Scientist: How does a nanobody grip a surface that mixes positively charged arginines with nonpolar patches and exposed backbone? That is the problem posed by this bacterial helix-turn-helix transcriptional regulator.

The target sequence is MHRHYTTFGQRIRTLRIAKGYTLREFARLLDVSPTYISQIEQDRSNPPAEERIVRMSELFGLDADELLAHAGRVADDLPAIIRREPRALATFLRTANGLSADAITRLTQQAQDLQHERDSNDHDDPGCPLPGQETD

The starting nanobody is QVQLVESGGGLVQAGGSLRLSCAASGSTSSIDYMGWYRQAPGKERELVAAIILKTGSTYYADSVKGRFTISRDNAKNTVYLQMNSLKPEDTAVYYCAAEAEDDDNDYWGQGTQVTVSS

Computed backbone of the complex, before any changes:
């Protein structure tokens, strides 16, 4: 199924109509002109900057990464995250490419478990019962 | 300019049915969207149902799914809202709205009252 044939503008219009926003109401909520929204929805203007796409996603109750992907983009924070561990994260992403959505969700859950475990270890030392406070 | 005229509102008992009509006239060749909205006293206006005329794609509020059907008459620039299994919470003024492809205006009818008695 080639679901990617829908343009960003077509997607925005579908989402706006599904939420019940008129053209003028949607433009007002985004602090832009109705003409600008019309041009985006008709694919006569490029998708807006990330900040406005994030605002659109908030109005639609959608994840911003989904809407950014429809604009052919990734969130501005992701390149910085990858640069923190560039070899490991590039390898992980290339290895994970083509996995099912369910498989990606399982990997995300595993990563979340590791983060939770790390946060607990940063605050607690469960293998060392402490009889009192401190040492000076 | 586009003019929209609603008809078909009225008083009906719960469980009953009504059919609303919205006829578009004027510069209608570029209309690509028509829809029904409603507003009860003290509440915000909400979408009920919409149709994109070029594709036939339809959209419904969750509160009316399975009970209301939007349809169109291609020959007449008219859309209909068939409302079945009506509930008291469906009581509202129902407005027809339209959008034209190359126009940054929304067009609205004057509204038609639907009252559902318990």
């Amino acid at each position: 199924m080639h679901r990617h044939y829908t343009t960003f503008g077509q997607r925005i219009r579908t989402l706006r109509i599904a939420k019940g926003y008129t053209l003028r109401e949607f433009a007002r909520l985004l602090d832009v002109s109705p003409t600008y929204i019309s041009q985006i929805e008709q694919d006569r203007s490029n998708p807006p900057a990330e900040e406005r796409i994030v605002r659109m996603s908030e109005l639609f109750g959608l994840d911003a990464d989904e809407l950014l992907a429809h604009a052919g983009r990734v969130a501005d924070d992701l390149p910085a995250i990858i640069r923190r561990e560039p070899r490991a994260l590039a390898t992980f992403l290339r290895t994970a490419n083509g996995l099912s959505a369910d498989a990606i969700t399982r990997l995300t859950q595993q990563a979340q478990d590791l983060q939770h475990e790390r946060d607990s270890n940063d605050h607690d030392d469960p293998g060392c019962p402490l009889p009192g406070q401190e040492t000076d | 300019q586009v003019q929209l005229v609603e008809s078909g509102g009225g008083l009906v008992q719960a469980g009953g049915s009504l059919r609303l009509s919205c006829a578009a006239s004027g510069s209608t060749s570029s209309i690509d969207y028509m829809g029904w909205y409603r507003q009860a006293p003290g509440k915000e206006r909400e979408l009920v149902a919409a149709i994109i005329l070029k594709t036939g794609s339809t959209y419904y509020a969750d509160s009316v799914k399975g009970r209301f059907t939007i349809s169109r008459d291609n020959a007449k620039n008219t859309v209909y809202l068939q409302m079945n299994s009506l509930k008291p919470e469906d009581t509202a003024v129902y407005y027809c709205a339209a959008e034209a492809e190359d126009d940054d205006n929304d067009y609205w009818g004057q509204g038609t009252q639907v009252t559902v008695s318990s």

Colleague: Numbering runs sequentially along each chain, with no antibody scheme. All structures and outcomes here are computed, and none is measured. Initially, the binder's Asp32 in CDR1 forms a salt bridge with target Arg13, and its Glu99 in CDR3 pairs with Arg13 and Arg16. Binder Tyr33, Ile52 and Tyr59 surround target Ile17, while framework side chains lie against target Gly20 and Thr22. Each step is compared with the current lead, which begins as this design.

Scientist: What happens with p.Asp32Gly and p.Glu99Asp?

Colleague: The pair is predicted to be damaging. No reliable binding mode emerges, so the new contacts are unknown. Glycine removes one partner of target Arg13, and aspartate keeps the other's charge but shortens its reach. Either could be responsible.

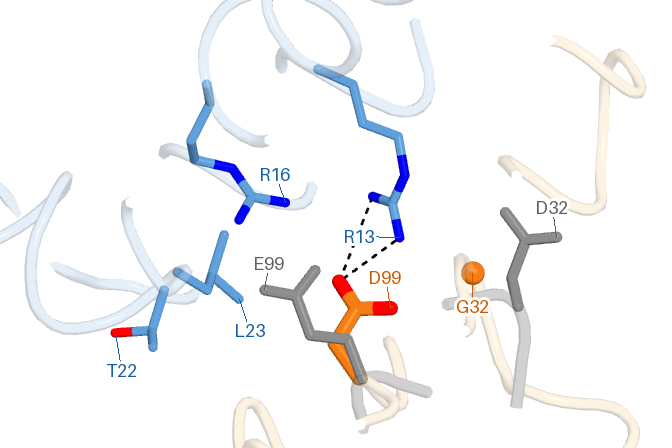
Edits p.Glu99Asp and p.Asp32Gly near target Arg13, Arg16 and Leu23, with old side chains in gray, new ones in orange and target residues in blue. These views use one predicted model apiece and draw its polar contacts as dashes; the description keeps to bonds found in a majority of the models.

Scientist: And p.Asp32Glu with p.Glu99Tyr and p.Asp103Ala?

Colleague: This step is also predicted to be damaging, with the binder's placement uncertain. Position 32 stays acidic, and Asp103 only grazes target Leu23 to begin with. I suspect the tyrosine, which cannot replace Glu99's salt bridges.

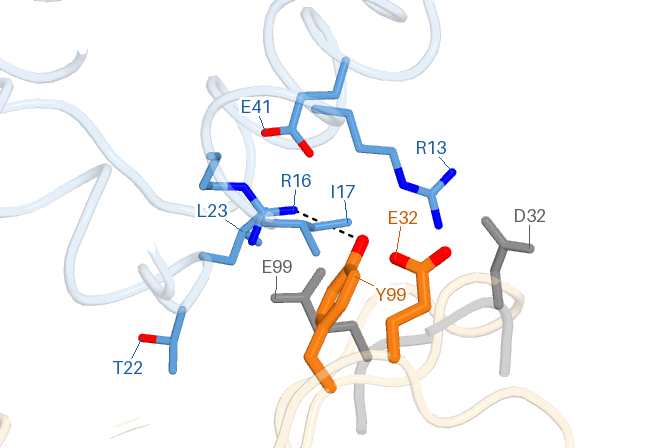
Edits p.Glu99Tyr and p.Asp32Glu near target Arg13, Arg16 and Glu41.

Scientist: What about p.Glu99Ile and p.Asp104Tyr?

Colleague: They are predicted to be damaging, and no dependable complex forms. Isoleucine offers the target's arginines no charge. Tyrosine adds bulk in CDR3 where Asp104 rests on target Pro34 and hydrogen-bonds to Thr35.

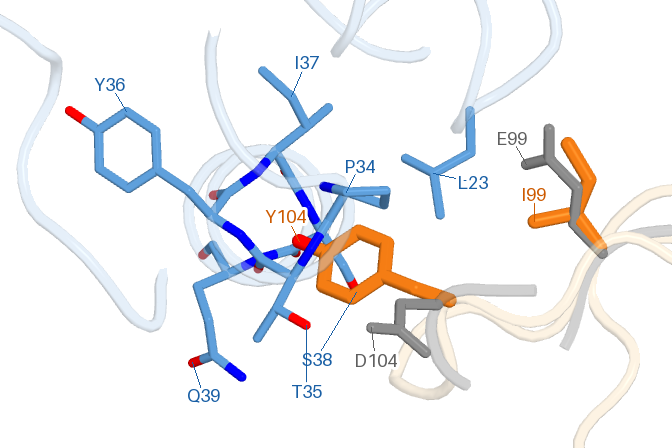
Edits p.Asp104Tyr and p.Glu99Ile, overlaid on the earlier pose, near target Leu23, Pro34 and Thr35.

Scientist: Suppose CDR3 takes p.Glu99Leu, p.Glu101Tyr and p.Asp106Glu.

Colleague: That combination is predicted to be damaging, again without a trustworthy pose. It alters Glu101, whose backbone bonds to target Gln42, and Asp106, which bonds to target Thr22 and the adjoining backbone. Still, replacing Glu99 is the common thread so far, suggesting that both its charge and length matter.

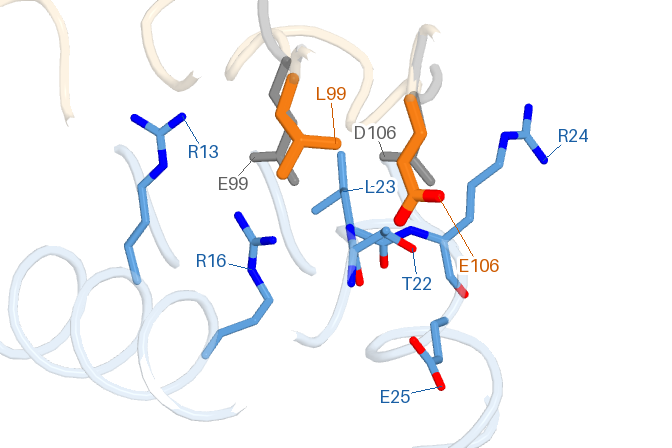
Edits p.Asp106Glu and p.Glu99Leu, overlaid on the earlier pose, near target Arg13, Arg16, Thr22 and Arg24.

Scientist: How do p.Glu101Leu and p.Asp104Ala fare?

Colleague: They are predicted to be advantageous and become the current lead. In place of the backbone bond to target Gln42, Leu101 nestles against Arg13, Leu23, Ser38 and Gln42, and its backbone bonds to Ser38. Ala104 keeps target Pro34 but releases Thr35, and binder Asp106 loses some contact. Burying leucine plausibly outweighs those losses, since even polar side chains have carbon stems to pack on, but alanine may contribute too.

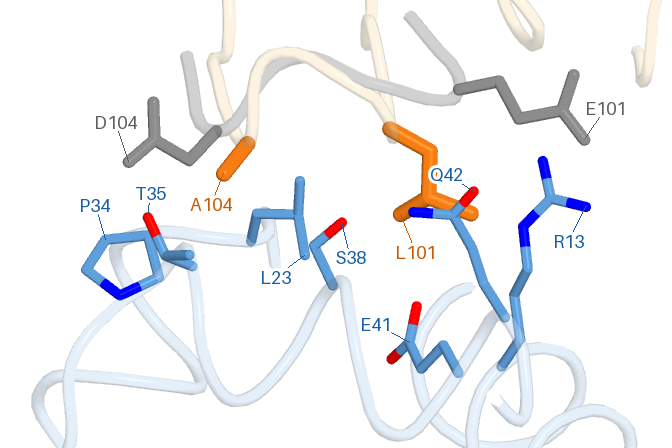
Edits p.Glu101Leu and p.Asp104Ala among target Arg13, Leu23, Pro34, Ser38 and Gln42.

Scientist: From there, what of p.Tyr59Ser, p.Leu101Ile and p.Asn105Glu?

Colleague: These are predicted to be tolerated, with no real change, so the current lead stays. Ser59 in CDR2 gives up tyrosine's packing on target Ile17 and Ala18. Ile101 fills much the same space as leucine but misses target Leu23, while Glu105 turns a hydrogen bond with target Arg24 into a salt bridge. Gains and losses may cancel.

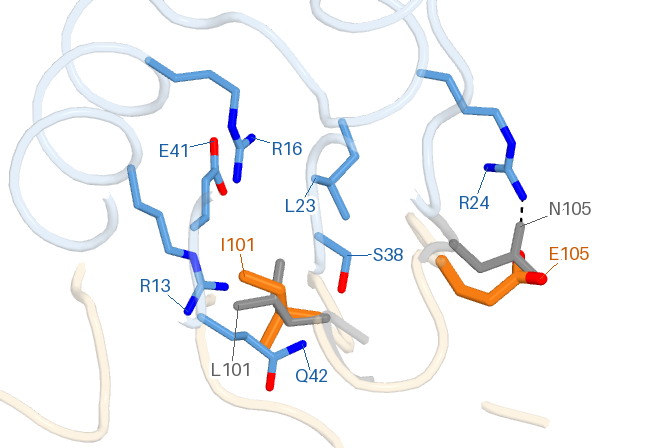
Edits p.Leu101Ile and p.Asn105Glu near target Arg13, Arg24, Ser38 and Gln42.

Scientist: Consider p.Tyr33Arg, p.Tyr59Gly and p.Ala100Val.

Colleague: The set is predicted to be severely damaging, leaving no credible docked arrangement. Both aromatic rings covering target Ile17 disappear, and a positive charge arrives near an arginine-rich surface. Binder Ala100 has no stable target contact, so valine's part is unclear.

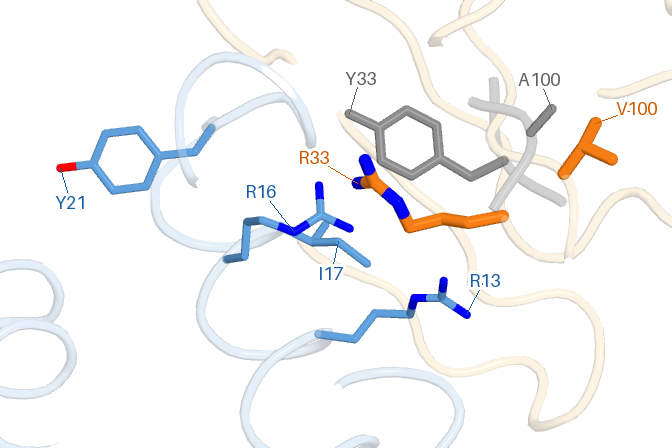
Edits p.Tyr33Arg and p.Ala100Val near target Arg13, Arg16 and Ile17.

Scientist: What if p.Tyr59Gly comes with p.Ala104Leu and p.Asp106Glu?

Colleague: Overall, that is predicted to be damaging. Leu104 trades target Pro34 for Thr35 and a backbone bond to Arg24, and Glu106 gains a salt bridge with Arg24. However, Gly59 abandons target Ile17 and Ala18, and framework Tyr37 and Trp108 lose their holds on the target's Gly20 backbone and Thr22. A new salt bridge does not guarantee a better interface.

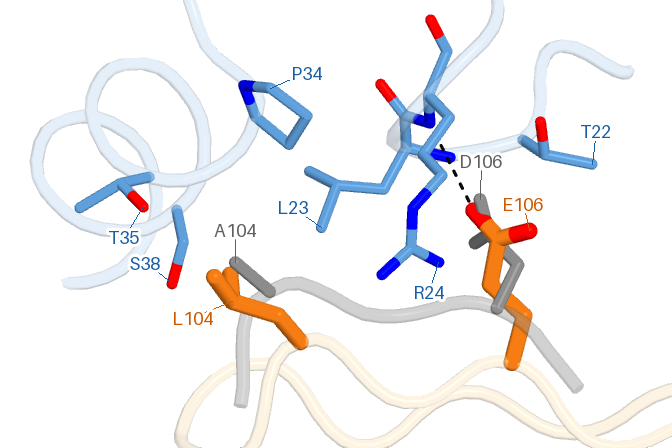
Edits p.Ala104Leu and p.Asp106Glu near target Thr22, Arg24, Pro34 and Thr35.

Scientist: And p.Ile52Leu with p.Asp102Gly?

Colleague: Both together are predicted to be tolerated, bringing no net change, and neither is kept. Leu52 in CDR2 only brushes target Ile17, where isoleucine packs, and Gly102 forfeits a salt bridge with target Arg44. Binder Asp106 picks up one with Arg24, which may compensate.

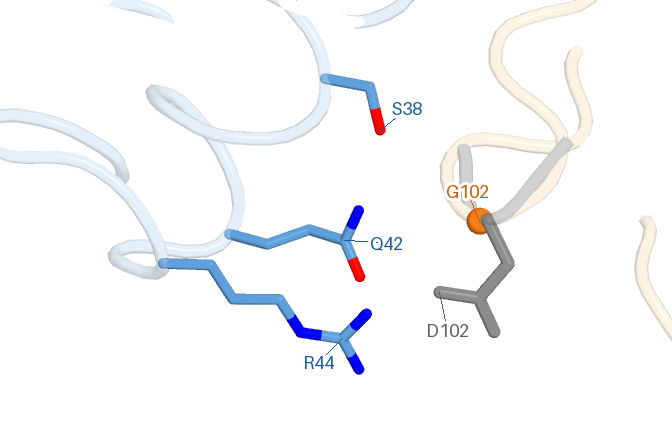
Edit p.Asp102Gly near target Ser38, Gln42 and Arg44.

Scientist: What about lengthening both acids, with p.Asp102Glu and p.Asp106Glu?

Colleague: This step is predicted to be advantageous, and both edits join the current lead. Glu102 preserves the bridge to target Arg44. Glu106 exchanges a bond to the target's Leu23 backbone for bonds to Thr22 and the Arg24 backbone, and also packs and pairs with the Arg24 side chain. Extra reach may help, though p.Asp106Glu also appears in damaging combinations and is never tested alone.

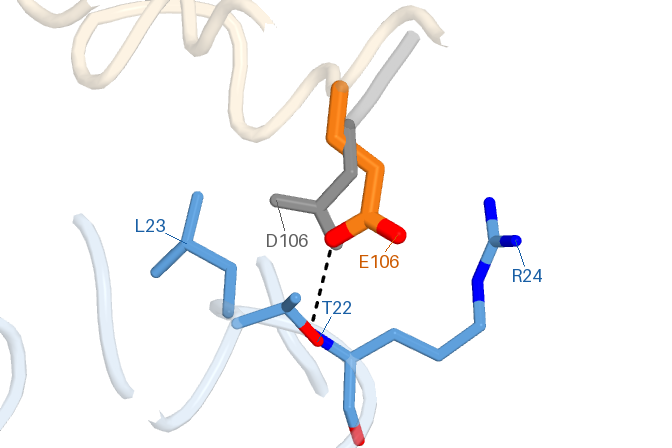
Edit p.Asp106Glu beside target Thr22, Leu23 and Arg24.

Scientist: How does the design take p.Tyr33Arg and p.Tyr59Gln?

Colleague: The edits are predicted to be damaging. Arg33 still lies against target Ile17, and Gln59 keeps Ile17 and Ala18 but loses Thr14. So little changes that the explanation is tentative: flexible polar chains may cover this patch less well than rings, and the target's arginines may repel Arg33.

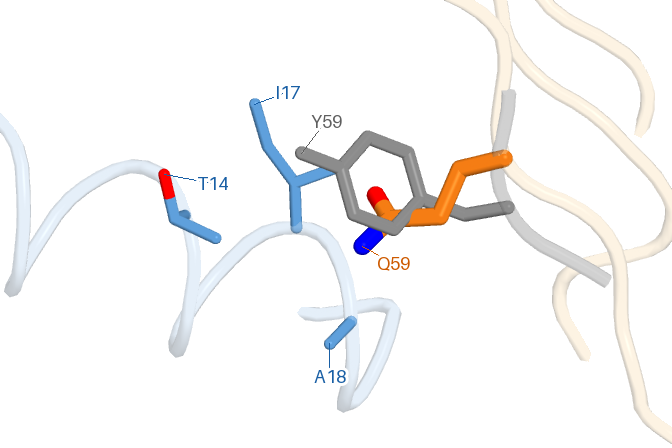
Edit p.Tyr59Gln beside target Thr14, Ile17 and Ala18.

Scientist: Then p.Tyr59Phe and p.Glu99Val?

Colleague: They are predicted to be highly damaging, and the binder finds no convincing position. Phenylalanine retains the ring that covers target Thr14, Ile17 and Ala18, so valine is the likelier cause. It relieves Glu99's possible repulsion from target Glu41, but sacrifices the pairing with Arg13 and Arg16.

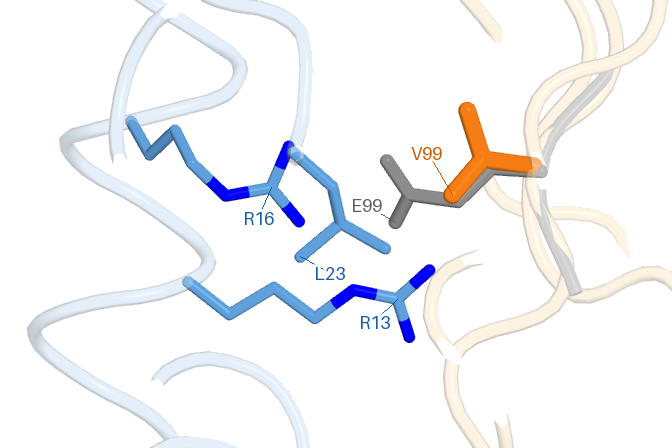
Edit p.Glu99Val, overlaid on the earlier pose, near target Arg13, Arg16 and Leu23.

Scientist: What do p.Tyr33His and p.Ala104Leu do?

Colleague: They are predicted to be tolerated, on a par with the current lead, which stands. His33 packs on target Ile17 as tyrosine does, and Leu104 leaves target Pro34 for Leu23, Thr35 and a backbone bond to Arg24. Binder Tyr37 regains its bond to target Gly20, but Glu99 and Leu101 both lose target Arg13, perhaps offsetting the gains.

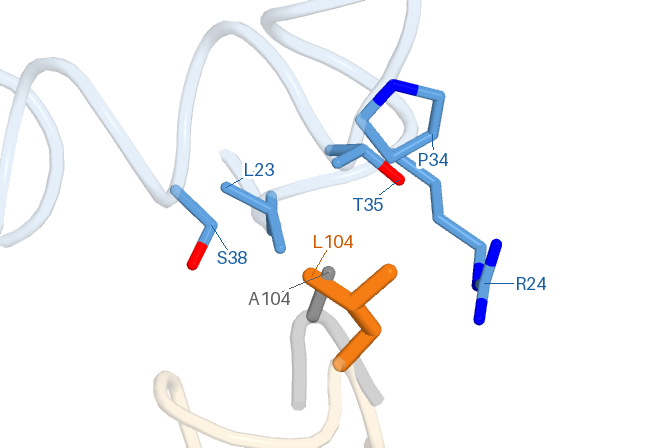
Edit p.Ala104Leu among target Leu23, Arg24, Pro34 and Thr35.

Scientist: And p.Tyr33His alongside p.Met34Val and p.Ser57Thr?

Colleague: This trio is predicted to be advantageous and is carried into the current lead. His33 stays on target Ile17, and framework Tyr37 gains packing and a backbone hydrogen bond at target Gly20. That bond returns in both His33 variants, so the smaller ring may let the framework settle closer. Positions 34 and 57 have no lasting target contact before or after, so the contacts cannot explain their share.

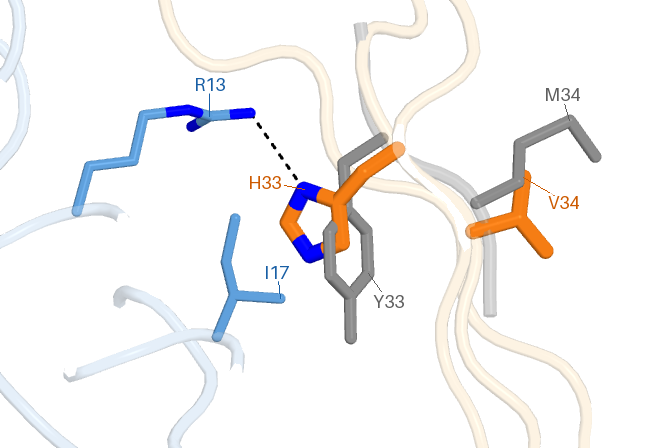
Edits p.Tyr33His and p.Met34Val near target Arg13 and Ile17.

Scientist: What follows from p.Asp32Ala and p.Ala104Trp?

Colleague: The result is predicted to be strongly damaging. Ala32 cannot form the salt bridge with target Arg13. Trp104 sits on target Thr35 instead of Pro34, and binder Leu101 loses target Leu23 and its packing on Ser38. The bulky ring may be levering CDR3 out of place, on top of the lost charge.

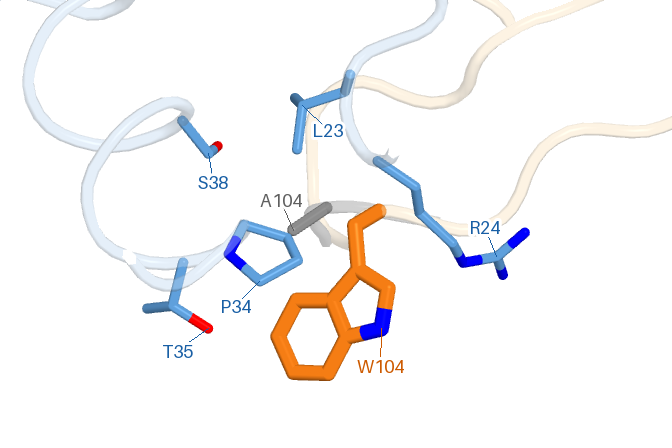
Edit p.Ala104Trp near target Leu23, Pro34, Thr35 and Ser38.

Scientist: How about p.Ala104Tyr and p.Glu106Arg?

Colleague: These too are predicted to be very damaging. Tyr104 broadens its contacts from target Pro34 to Leu23, Thr35 and Ser38, but the whole binder shifts. Arg106 loses Glu106's bonds to target Thr22, Leu23 and Arg24, bonding instead to the Gly20 and Tyr21 backbone, with its positive charge close to Arg16. Framework Tyr37 and Leu47 come off target Gly20. Charge reversal probably contributes, and the added packing cannot compensate.

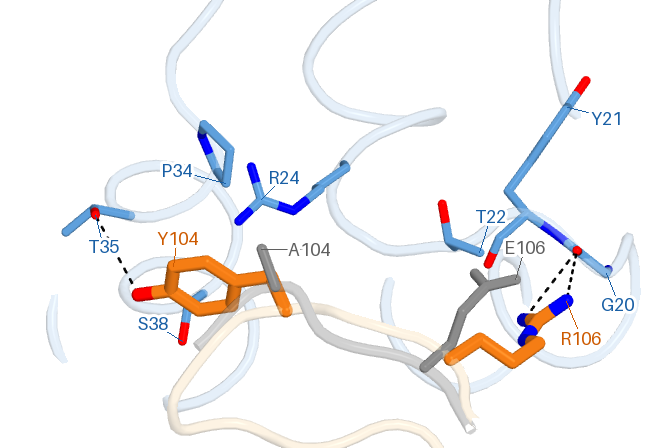
Edits p.Glu106Arg and p.Ala104Tyr, with the old binder overlaid on the new pose, near target Gly20, Thr22, Arg24 and Pro34.

Scientist: And p.Glu102Ile with p.Glu106Pro?

Colleague: That pairing is predicted to be heavily damaging. Ile102 loses the bridge to target Arg44 and only skims Ser38 and Gln42. Pro106 still touches target Thr22 but has no carboxylate to accept hydrogen bonds, and Leu101 again loses packing. Since losing the Arg44 bridge is tolerated in the Gly102 variant, I suspect proline more, though isoleucine could also distort the loop.

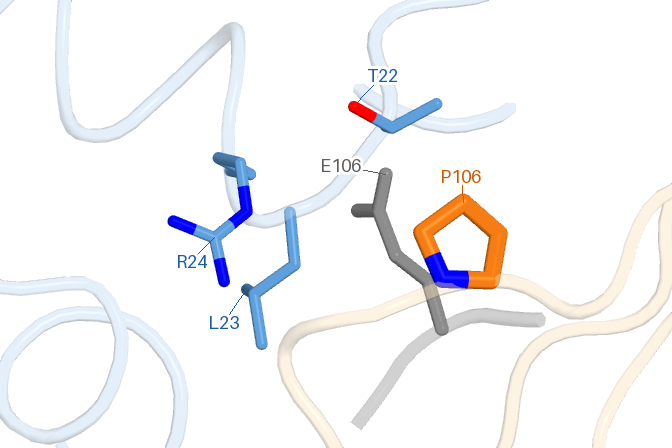
Edit p.Glu106Pro beside target Thr22, Leu23 and Arg24.

Scientist: What about p.Asp32Tyr, p.Tyr59Arg and p.Leu101Phe?

Colleague: Together they are predicted to be severely damaging, with no well-defined complex. The step removes an acid facing target Arg13, puts a positive charge over Ile17 and Ala18, and enlarges a side chain already enclosed by target residues. Any of these could be at fault.

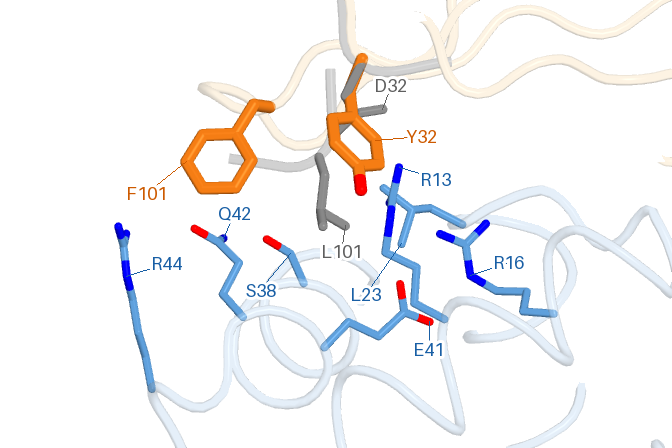
Edits p.Leu101Phe and p.Asp32Tyr, overlaid on the earlier pose, near target Arg13, Leu23, Ser38 and Gln42.

Scientist: Which design comes out best overall?

Colleague: The one combining p.Tyr33His, p.Met34Val, p.Ser57Thr, p.Glu101Leu, p.Asp102Glu, p.Asp104Ala and p.Asp106Glu. It is predicted to be far better than the start, although confidence in its interface is only moderate.

Its sequence is QVQLVESGGGLVQAGGSLRLSCAASGSTSSIDHVGWYRQAPGKERELVAAIILKTGTTYYADSVKGRFTISRDNAKNTVYLQMNSLKPEDTAVYYCAAEALEDANEYWGQGTQVTVSS

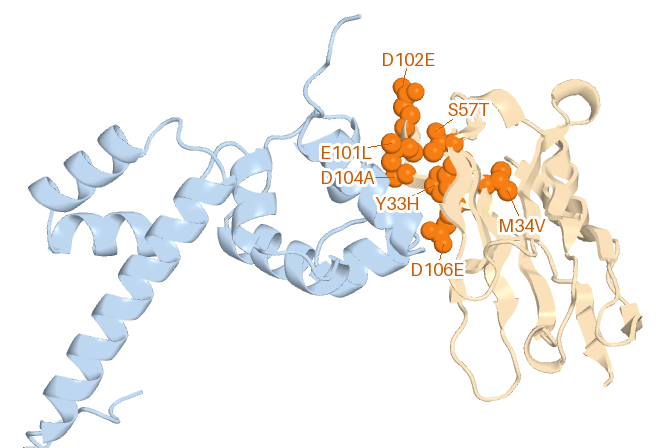
The whole final complex, with the target in pale blue, the binder in pale orange and side chains that differ from the start as orange spheres.

Scientist: So what does this target want from a binder?

Colleague: The predictions favor well-placed acids around a nonpolar anchor. Binder Asp32 faces target Arg13, and Glu99 pairs with Arg16. Every step replacing either is predicted to be damaging, though always alongside other edits. Glutamate at 106 suits the target's Thr22 to Arg24 stretch, while Glu102's bridge to Arg44 seems more negotiable.

For packing, they favor leucine, or perhaps isoleucine, at binder position 101, between target Arg13, Ser38 and Gln42. Rings at 33 and 59 cover target Ile17, a small residue at 104 rests on Pro34, and framework Tyr37, Leu47 and Trp108 lie against Gly20 and Thr22. The choices to avoid, judging from these combined edits, are added arginines at 33, 59 or 106, aromatic bulk at 101 or 104, proline at 106, and any replacement of Glu99.